The target is bacterial ribonuclease H.

Target sequence: MIEAFTDGACAGNPGPGGWGVLIIDGEARTEIYGGDSATTNNRMELTAAIEALRATSGPLRLYTDSQYVKNGITAWIKGWKRNGWRTADRKPVKNQDLWVTLDEAIVGRSVDWRWVKGHNGHPENERADALARAGLASIAA

Starting minibinder sequence: MKAVEEFLKLVEELIKKLNEEEKKEAEKFKKEFEKSVEEYKKKYKKEGKEEDLEFDLMGGGSPNMPDWYEGLNILEELARR

A model of the two together, with the target as the first chain:
């Protein structure tokens, strides 16, 4: 099972941000990250998940500490899709562009979502955080 | 209202880790969230849309809606130091 550890970081709300992914495939370790000059933390968390899926194929165990991503995947996304990506109050779904992208990236994949507490001492989660901050630093510099 | 309860529990836990000035701002944030929950309860009950309340309040809000999870992210960062 391929494992991906993801995290997002943002210097403001909105502001410069970064995302990071640590991919473990057996003994192979792949690190990817990137930045965005004007974004939010929630958008970077979504982007990290999307990039983890894009960088892998087949079954994936995907770790995130984002309550926003957790609740979107587990509770909201079905309703959004049924409603044509509008709220019940007929307003645009916030971050729809990334949610649609994430939903499409999941199609045909077996994704084992692992909801973790941030900063719980796990080296892989700490590395994903460091990669997100590297992405942020690359833009803020 | 499971997501609302989880959100409030997380905010309360984070507040315990903040300094006094940060606690004051975080308590204000919490009160604003609680007030919005009550406003949504009244609106959605009146319109017969109670099942959509949490969906619209937490995840699918209009462009003018406060981004509660971005506020939570700020609290999490402060608690890290």
């Amino acid at each position: 099972m391929i494992e991906a550890f993801t995290d997002g970081a943002c210097a403001g709300n909105p502001g410069p941000g970064g995302w990071g992914v640590l991919i473990i495939d057996g003994e192979a370790r792949t690190e990817i990250y990137g930045g965005d000059s004007a974004t939010t933390n929630n958008r970077m968390e979504l982007t990290a998940a999307i990039e983890a899926l894009r960088a892998t194929s087949g079954p994936l165990r995907l770790y995130t500490d984002s309550q926003y991503v957790k609740n979107g995947i587990t509770a909201w996304i079905k309703g959004w899709k049924r409603n044509g990506w509008r709220t019940a109050d007929r307003k645009p779904v916030k971050n729809q562009d990334l949610w649609v992208t994430l939903d499409e990236a999941i199609v045909g994949r077996s994704v084992d979502w692992r909801w973790v507490k941030g900063h719980n001492g796990h080296p892989e989660n700490e590395r994903a955080d460091a990669l997100a901050r590297a992405g942020l630093a690359s833009i803020a510099a | 209202m499971k997501a609302v309860e989880e959100f409030l529990k997380l905010v309360e836990e984070l507040i315990k880790k903040l300094n006094e000035e940060e606690k004051k701002e975080a308590e204000k944030f919490k009160k604003e969230f609680e007030k919005s929950v009550e406003e949504y309860k009244k609106k959605y009950k009146k319109e017969g849309k109670e099942e959509d309340l949490e969906f619209d309040l937490m995840g699918g809000g209009s462009p003018n809606m406060p981004d509660w999870y971005e506020g939570l992210n700020i609290l999490e960062e402060l608690a890290r130091r």

All structures and outcomes here are computed predictions, and none has been confirmed by experiment.

## Mutant 1: E70D

With E70D, in the binder's fourth helix, predicted binding is weaker. Glu70 lies against the target's Asn13, Thr40, Asn41 and Asn42, hydrogen bonding to Thr40 and Asn42 and to the backbone of Asn41 and Asn42. The mutant cannot be placed reliably, so its contacts are unknown. Aspartate keeps the charge but is a methylene shorter, and probably cannot reach the same partners. The starting design remains the incumbent.

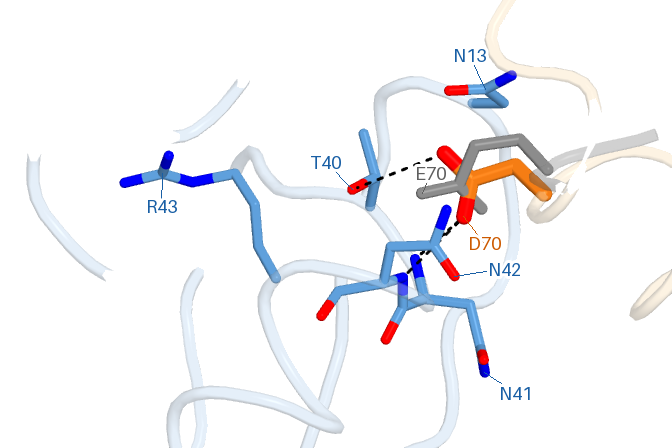
E70D, with the old side chain in gray, the new one in orange, and target residues including Asn13, Thr40, Asn41 and Asn42 in blue. Throughout, dashed lines are the polar contacts of just the one model drawn; the text follows the consensus of the predictions, so the two can differ.

## Mutant 2: R80Y

R80Y, near the binder's C-terminus, leaves predicted binding about the same and is not kept. Arg80 hydrogen bonds to target His119 and forms a salt bridge with target Asp129, but also sits near the positive charge of target Arg133. Tyrosine simply rests against His119. Relief from repulsion may offset the lost polar contacts.

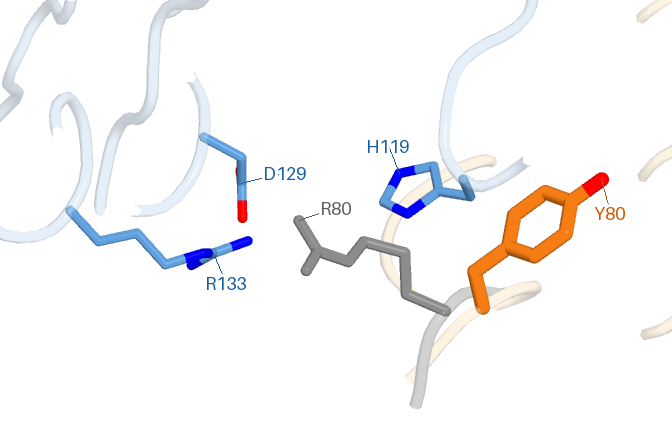
R80Y beside target His119, Asp129 and Arg133.

## Mutant 3: F55A

The F55A mutant is predicted to bind far better and becomes the incumbent. In the binder's third helix, Phe55 lies against target Trp76, Gly79 and Trp80, and alanine still touches both tryptophans. Elsewhere, binder Glu6 now meets target Gln67 and hydrogen bonds to target Asn71, while binder Tyr44 reaches target Ala88. These distant gains suggest that the ring props the proteins apart and that a methyl group lets them settle together.

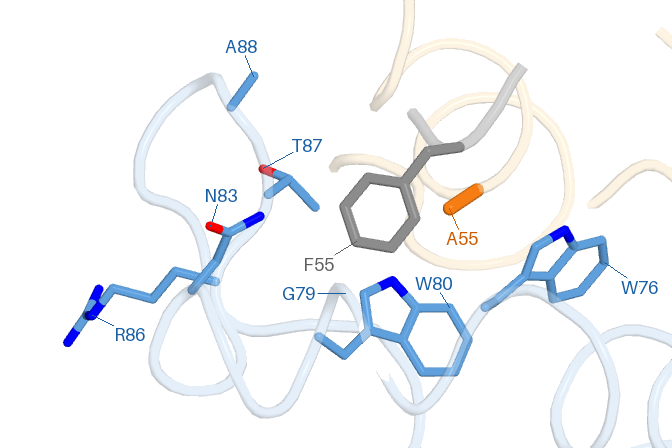
F55A with target Trp76, Gly79, Trp80 and their neighbors.

## Mutant 4: G60Y

G60Y, in the binder loop after the third helix, weakens predicted binding. Gly60 makes a main-chain hydrogen bond with the backbone of target Lys94. Tyrosine trades this for packing against target Thr87, Lys91 and Pro92, and the salt bridge from binder Asp67 to Lys94 also disappears. The new contacts apparently do not repay a looser hold on Lys94, and glycine stays.

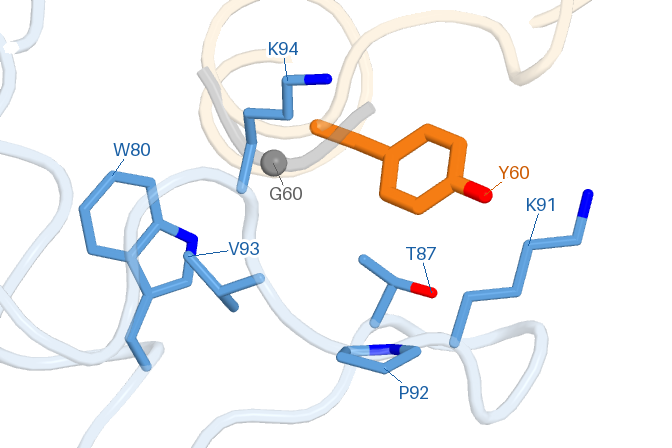
G60Y among target Thr87, Lys91, Pro92 and Lys94.

## Mutant 5: A55P and N73D

Together, A55P and N73D give weaker predicted binding, and both are dropped. Proline touches target Trp76 and Trp80 just as alanine does, but it lacks an amide hydrogen and may strain the third helix. In the fourth, Asp73 only grazes target Asn41, where asparagine makes a hydrogen bond. Binder Asp67 also loses its salt bridge to target Lys94. Either replacement could be responsible.

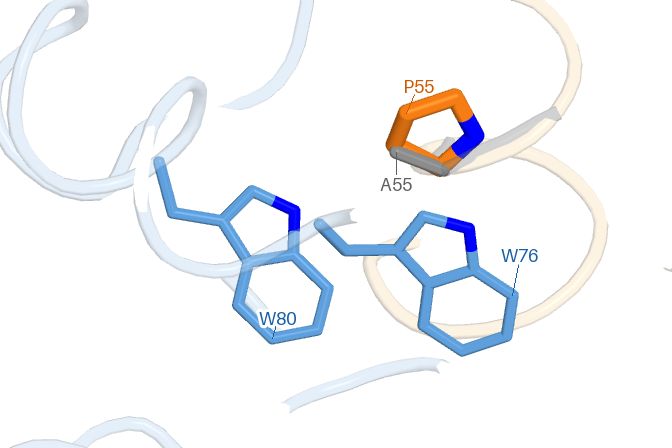
A55P against target Trp76 and Trp80.

## Mutant 6: D52Y

Predicted binding is stronger with D52Y, which joins F55A in the incumbent. From the third helix, Asp52 scarcely reaches target Arg82, Asn83 and Ala88. Tyrosine lies along target Asn83, Thr87 and Ala88 and hydrogen bonds to Asn83, while binder Lys49 gains a salt bridge to target Asp89. A long ring with a polar tip seems well suited to bridging the gap to this partly polar surface.

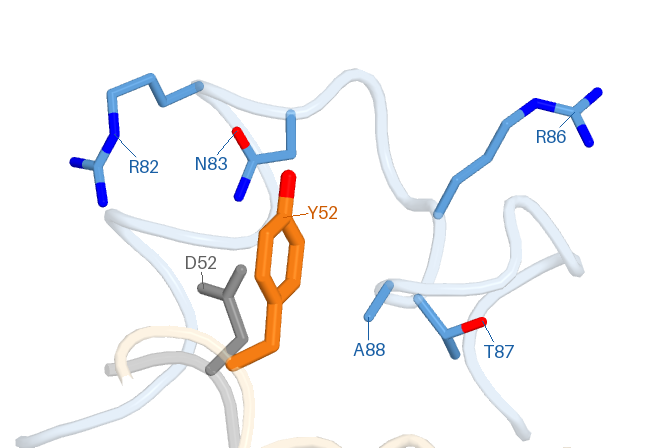
D52Y near target Arg82, Asn83, Thr87 and Ala88.

## Mutant 7: E54L

E54L, also in the third helix, makes predicted binding far weaker and is discarded. Glu54 both leans on target Trp76 and hydrogen bonds to it, whereas leucine hardly makes contact. Binder Glu6 and Lys49 also lose their polar links to target Asn71 and Asp89, respectively. Tryptophan is largely hydrophobic, but its ring NH is a donor, and the likely problem is that leucine offers it no acceptor.

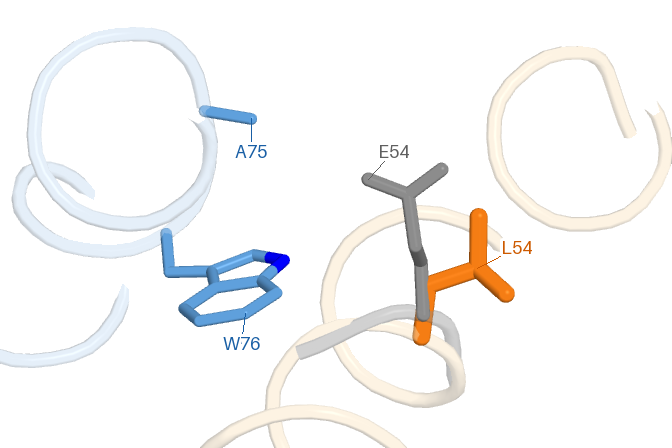
E54L next to target Ala75 and Trp76.

## Mutant 8: K49R and M58F

The mutant carrying K49R and M58F, both in the third helix, is predicted to bind far worse. Arg49 keeps lysine's contact with target Ala88 but not its salt bridge to target Asp89. Phe58 meets target Trp76 as methionine does, yet binder Glu54 loses its hydrogen bond to that ring, and the backbone bond to target Lys94 shifts from binder Gly60 to Gly59. The rigid phenyl group may displace its neighbors, though the two effects cannot be separated. Neither replacement is kept.

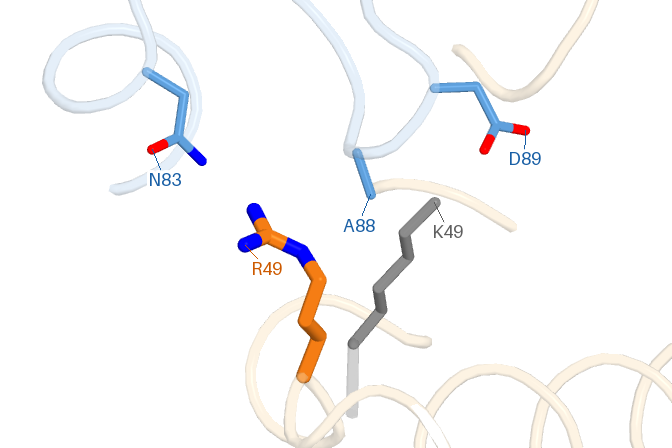
K49R with target Asn83, Ala88 and Asp89.

## Mutant 9: Y69V

Y69V, in the fourth helix, has little effect on predicted binding, so the incumbent stands. Tyr69 contacts target Gln67 and Tyr68 and hydrogen bonds to target Asn71, while valine retains only Tyr68. Binder Lys49 loses its salt bridge too. A new hydrogen bond from binder Asn73 to target Asn42 may compensate, or the tyrosine may contribute less than its contacts suggest.

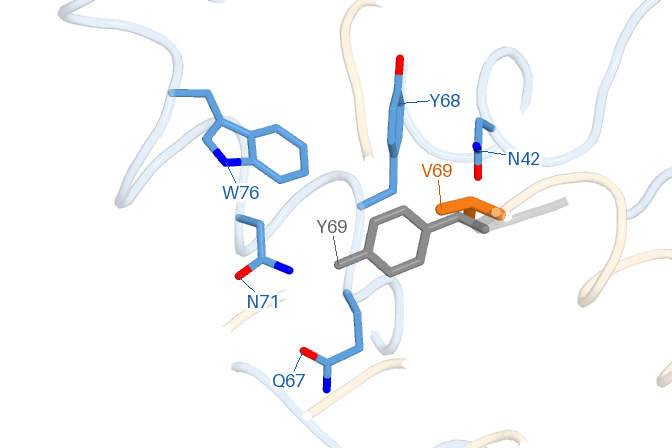
Y69V facing target Gln67, Tyr68 and Asn71.

## Mutant 10: E6S and Y52L

Combining E6S with Y52L leaves predicted binding far weaker, and the pair is set aside. In the first helix, Glu6 forms a salt bridge with target Lys70 and a hydrogen bond with target Asn71, but serine finds no lasting partner. Leu52 keeps target Ala88 and gives up Asn83 and Thr87, while binder Lys49 loses its salt bridge. The earlier gain from tyrosine makes position 52 a plausible cause, without proving it.

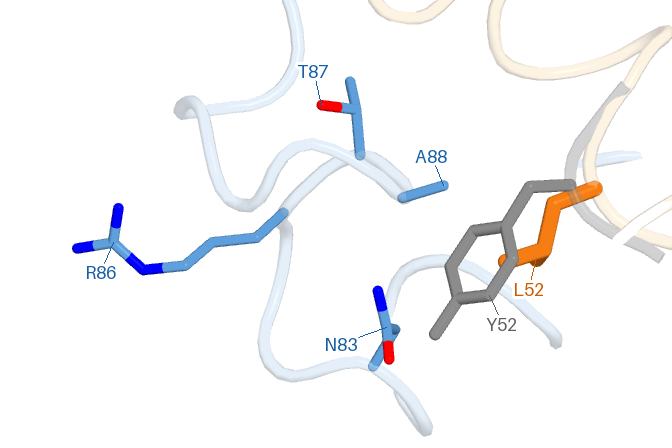
Y52L alongside target Asn83, Thr87 and Ala88.

## Mutant 11: E54Y

With E54Y, the design is predicted to bind worse, so glutamate stays. Like leucine, tyrosine only brushes target Trp76 and fails to reproduce the hydrogen bond, despite its hydroxyl. Binder Glu6 also loses its bonds to target Lys70 and Asn71. Both replacements at position 54 point to a need for a well-placed acceptor.

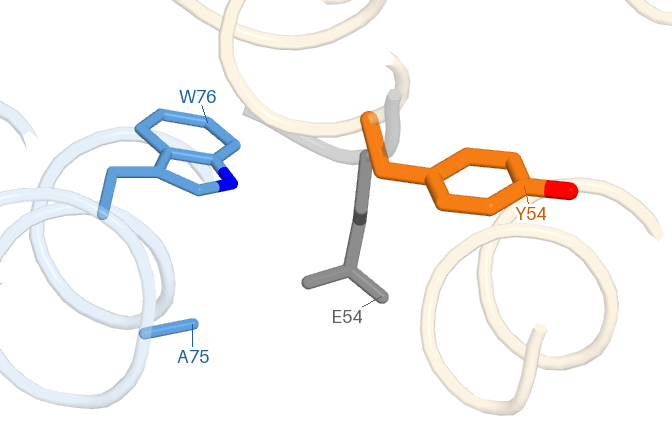
E54Y beside target Ala75 and Trp76.

## Mutant 12: E6M

Predicted binding is essentially unchanged by E6M, which is not carried forward. Methionine gives up the salt bridge to target Lys70 and the hydrogen bond to target Asn71, and merely skims target Gln67. Binder Asn73 again picks up a bond to target Asn42. The contacts of Glu6 look dispensable, which adds to the suspicion of Y52L in mutant 10, although serine and methionine need not behave alike.

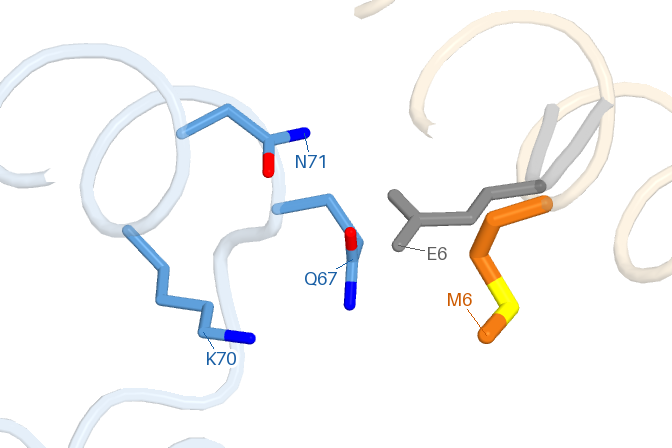
E6M with target Gln67, Lys70 and Asn71.

## Mutant 13: D56I

D56I, in the third helix, sharply weakens predicted binding and is rejected. Asp56 sits against target Thr87 and hydrogen bonds to the backbone of target Ala88. The mutant's placement is too uncertain to read contacts from. Isoleucine's side chain cannot make that bond, however, and its branched bulk may crowd the target loop.

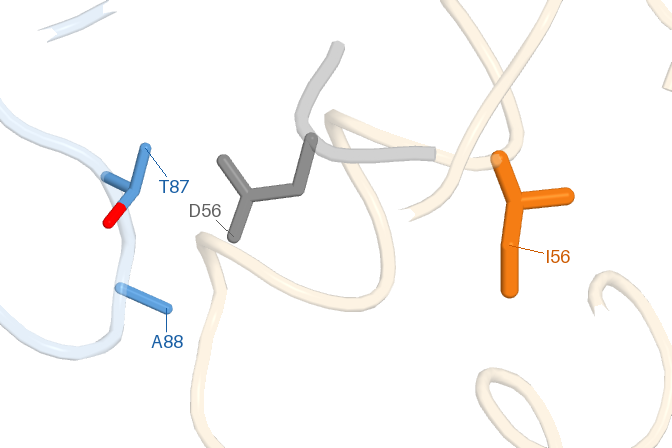
D56I, with the mutant superposed on the incumbent's pose, near target Thr87 and Ala88.

## Mutant 14: S62E

The loop replacement S62E is predicted to bind about as well as the incumbent and is not adopted. Ser62 makes only glancing contact with target Lys91, and glutamate brings a negative charge near target Asp89. The repulsion seems cheap, perhaps because water screens it or the loop can give way.

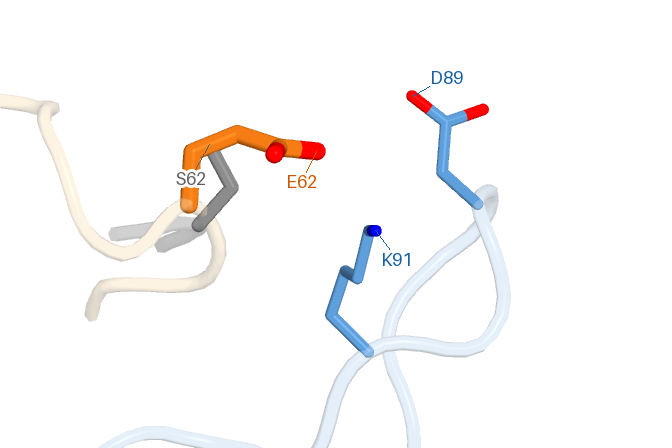
S62E near target Asp89 and Lys91.

## Mutant 15: A55E and G61A

Pairing A55E with the loop replacement G61A gives far weaker predicted binding, and the incumbent is retained. Glu55 still touches target Trp76, while Ala61, like glycine, only skirts the loop around target Pro92. However, binder Glu54 loses its hydrogen bond to Trp76, binder Tyr44 leaves target Ala88, and binder Lys49 loses its salt bridge. A larger, charged residue at 55 could upset the fit, but so could a stiffer loop.

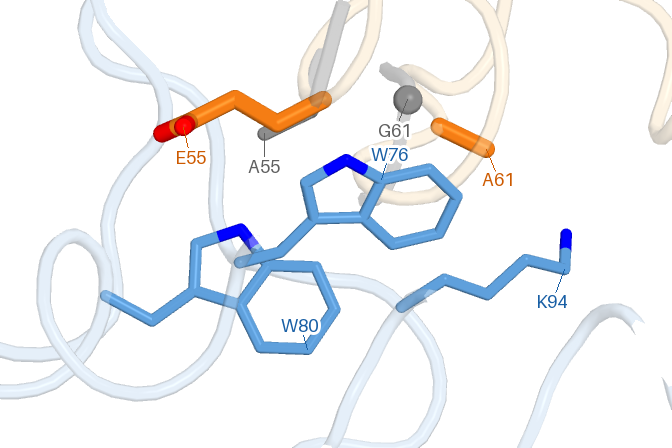
A55E and G61A with target Trp76, Trp80 and Lys94.

## Mutant 16: A55Y

The A55Y mutant is predicted to bind far worse, and alanine remains. Tyrosine adds target Gly79 to alanine's contact with target Trp76, much as the original phenylalanine does, while distant binder Arg80 loses its salt bridge to target Asp129. Both aromatic residues thus fare much worse than alanine, supporting the idea that bulk here changes how the whole binder sits.

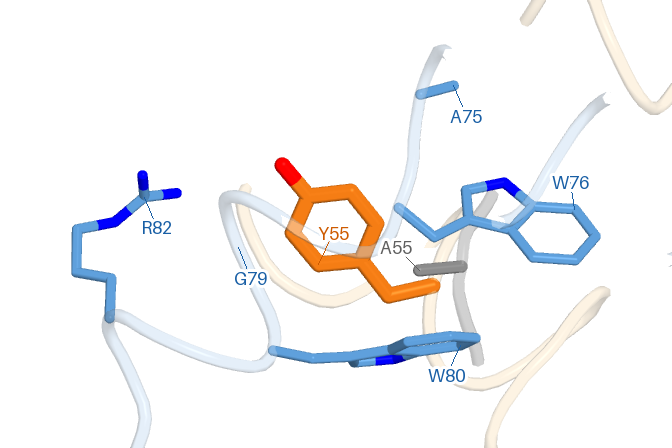
A55Y against target Trp76, Gly79 and Trp80.

## Mutant 17: L10S and E77R

With L10S and E77R together, predicted binding is stronger, and both are kept. In the first helix, Ser10 hydrogen bonds to target Gln67, which leucine only rests against. In the fourth, Glu77's salt bridge to target Arg133 gives way to a hydrogen bond from Arg77 to the backbone of target Cys10. A hydroxyl suits a glutamine amide, and arginine is a long-reaching donor for a backbone carbonyl, so either or both may help.

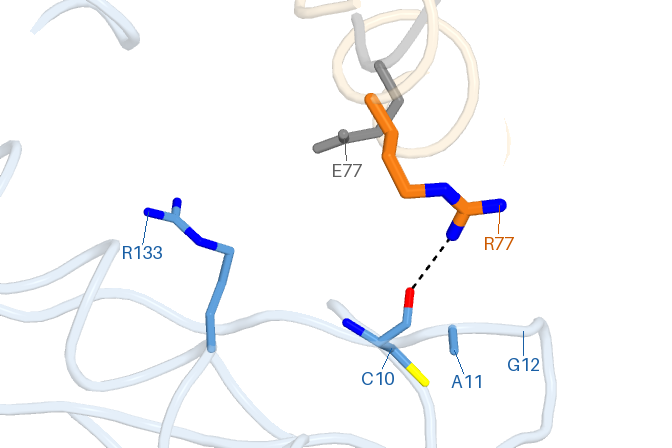
E77R near target Cys10, Ala11, Gly12 and Arg133.

## The final design

The best design is mutant 17, which carries L10S, D52Y, F55A and E77R. Its interface is modelled with confidence, and it is predicted to bind far better than the starting design.

Final sequence: MKAVEEFLKSVEELIKKLNEEEKKEAEKFKKEFEKSVEEYKKKYKKEGKEEYLEADLMGGGSPNMPDWYEGLNILERLARR

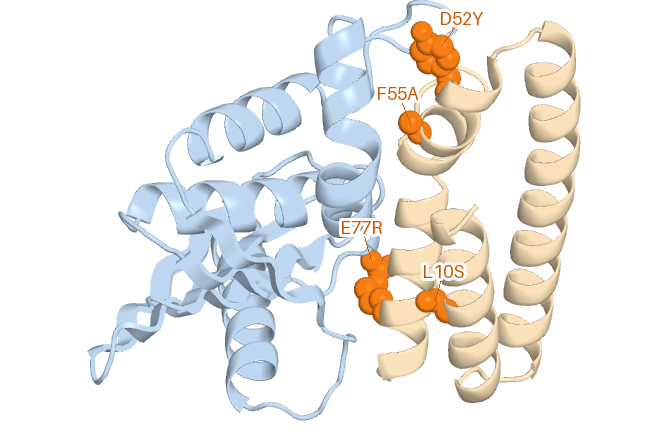
The final complex, with the target in pale blue, the binder in pale orange, and side chains that differ from the start as orange spheres.

## What this target wants

The predictions favor a third helix fitted closely against target Trp76 and the loop at target Thr87 and Ala88. On the binder, that means a small alanine at 55, glutamate at 54 to hydrogen bond with the tryptophan, aspartate at 56 to hold the loop backbone, and tyrosine at 52 to reach across to target Asn83. They also favor binder Gly60 beside target Lys94, and the full length of binder Glu70 against target Thr40 to Asn42. Binder Ser10 and Arg77 are favored as a pair, while positions 6, 62, 69 and 80 each tolerate the replacement tried alone there.

The changes to avoid in the binder, by these predictions, are aromatic bulk at 55 or 60, loss of the carboxylate at 54 or 56, and a shorter side chain at 70. Extra size appears to pay where there is a gap to span, and to cost where the surfaces already meet.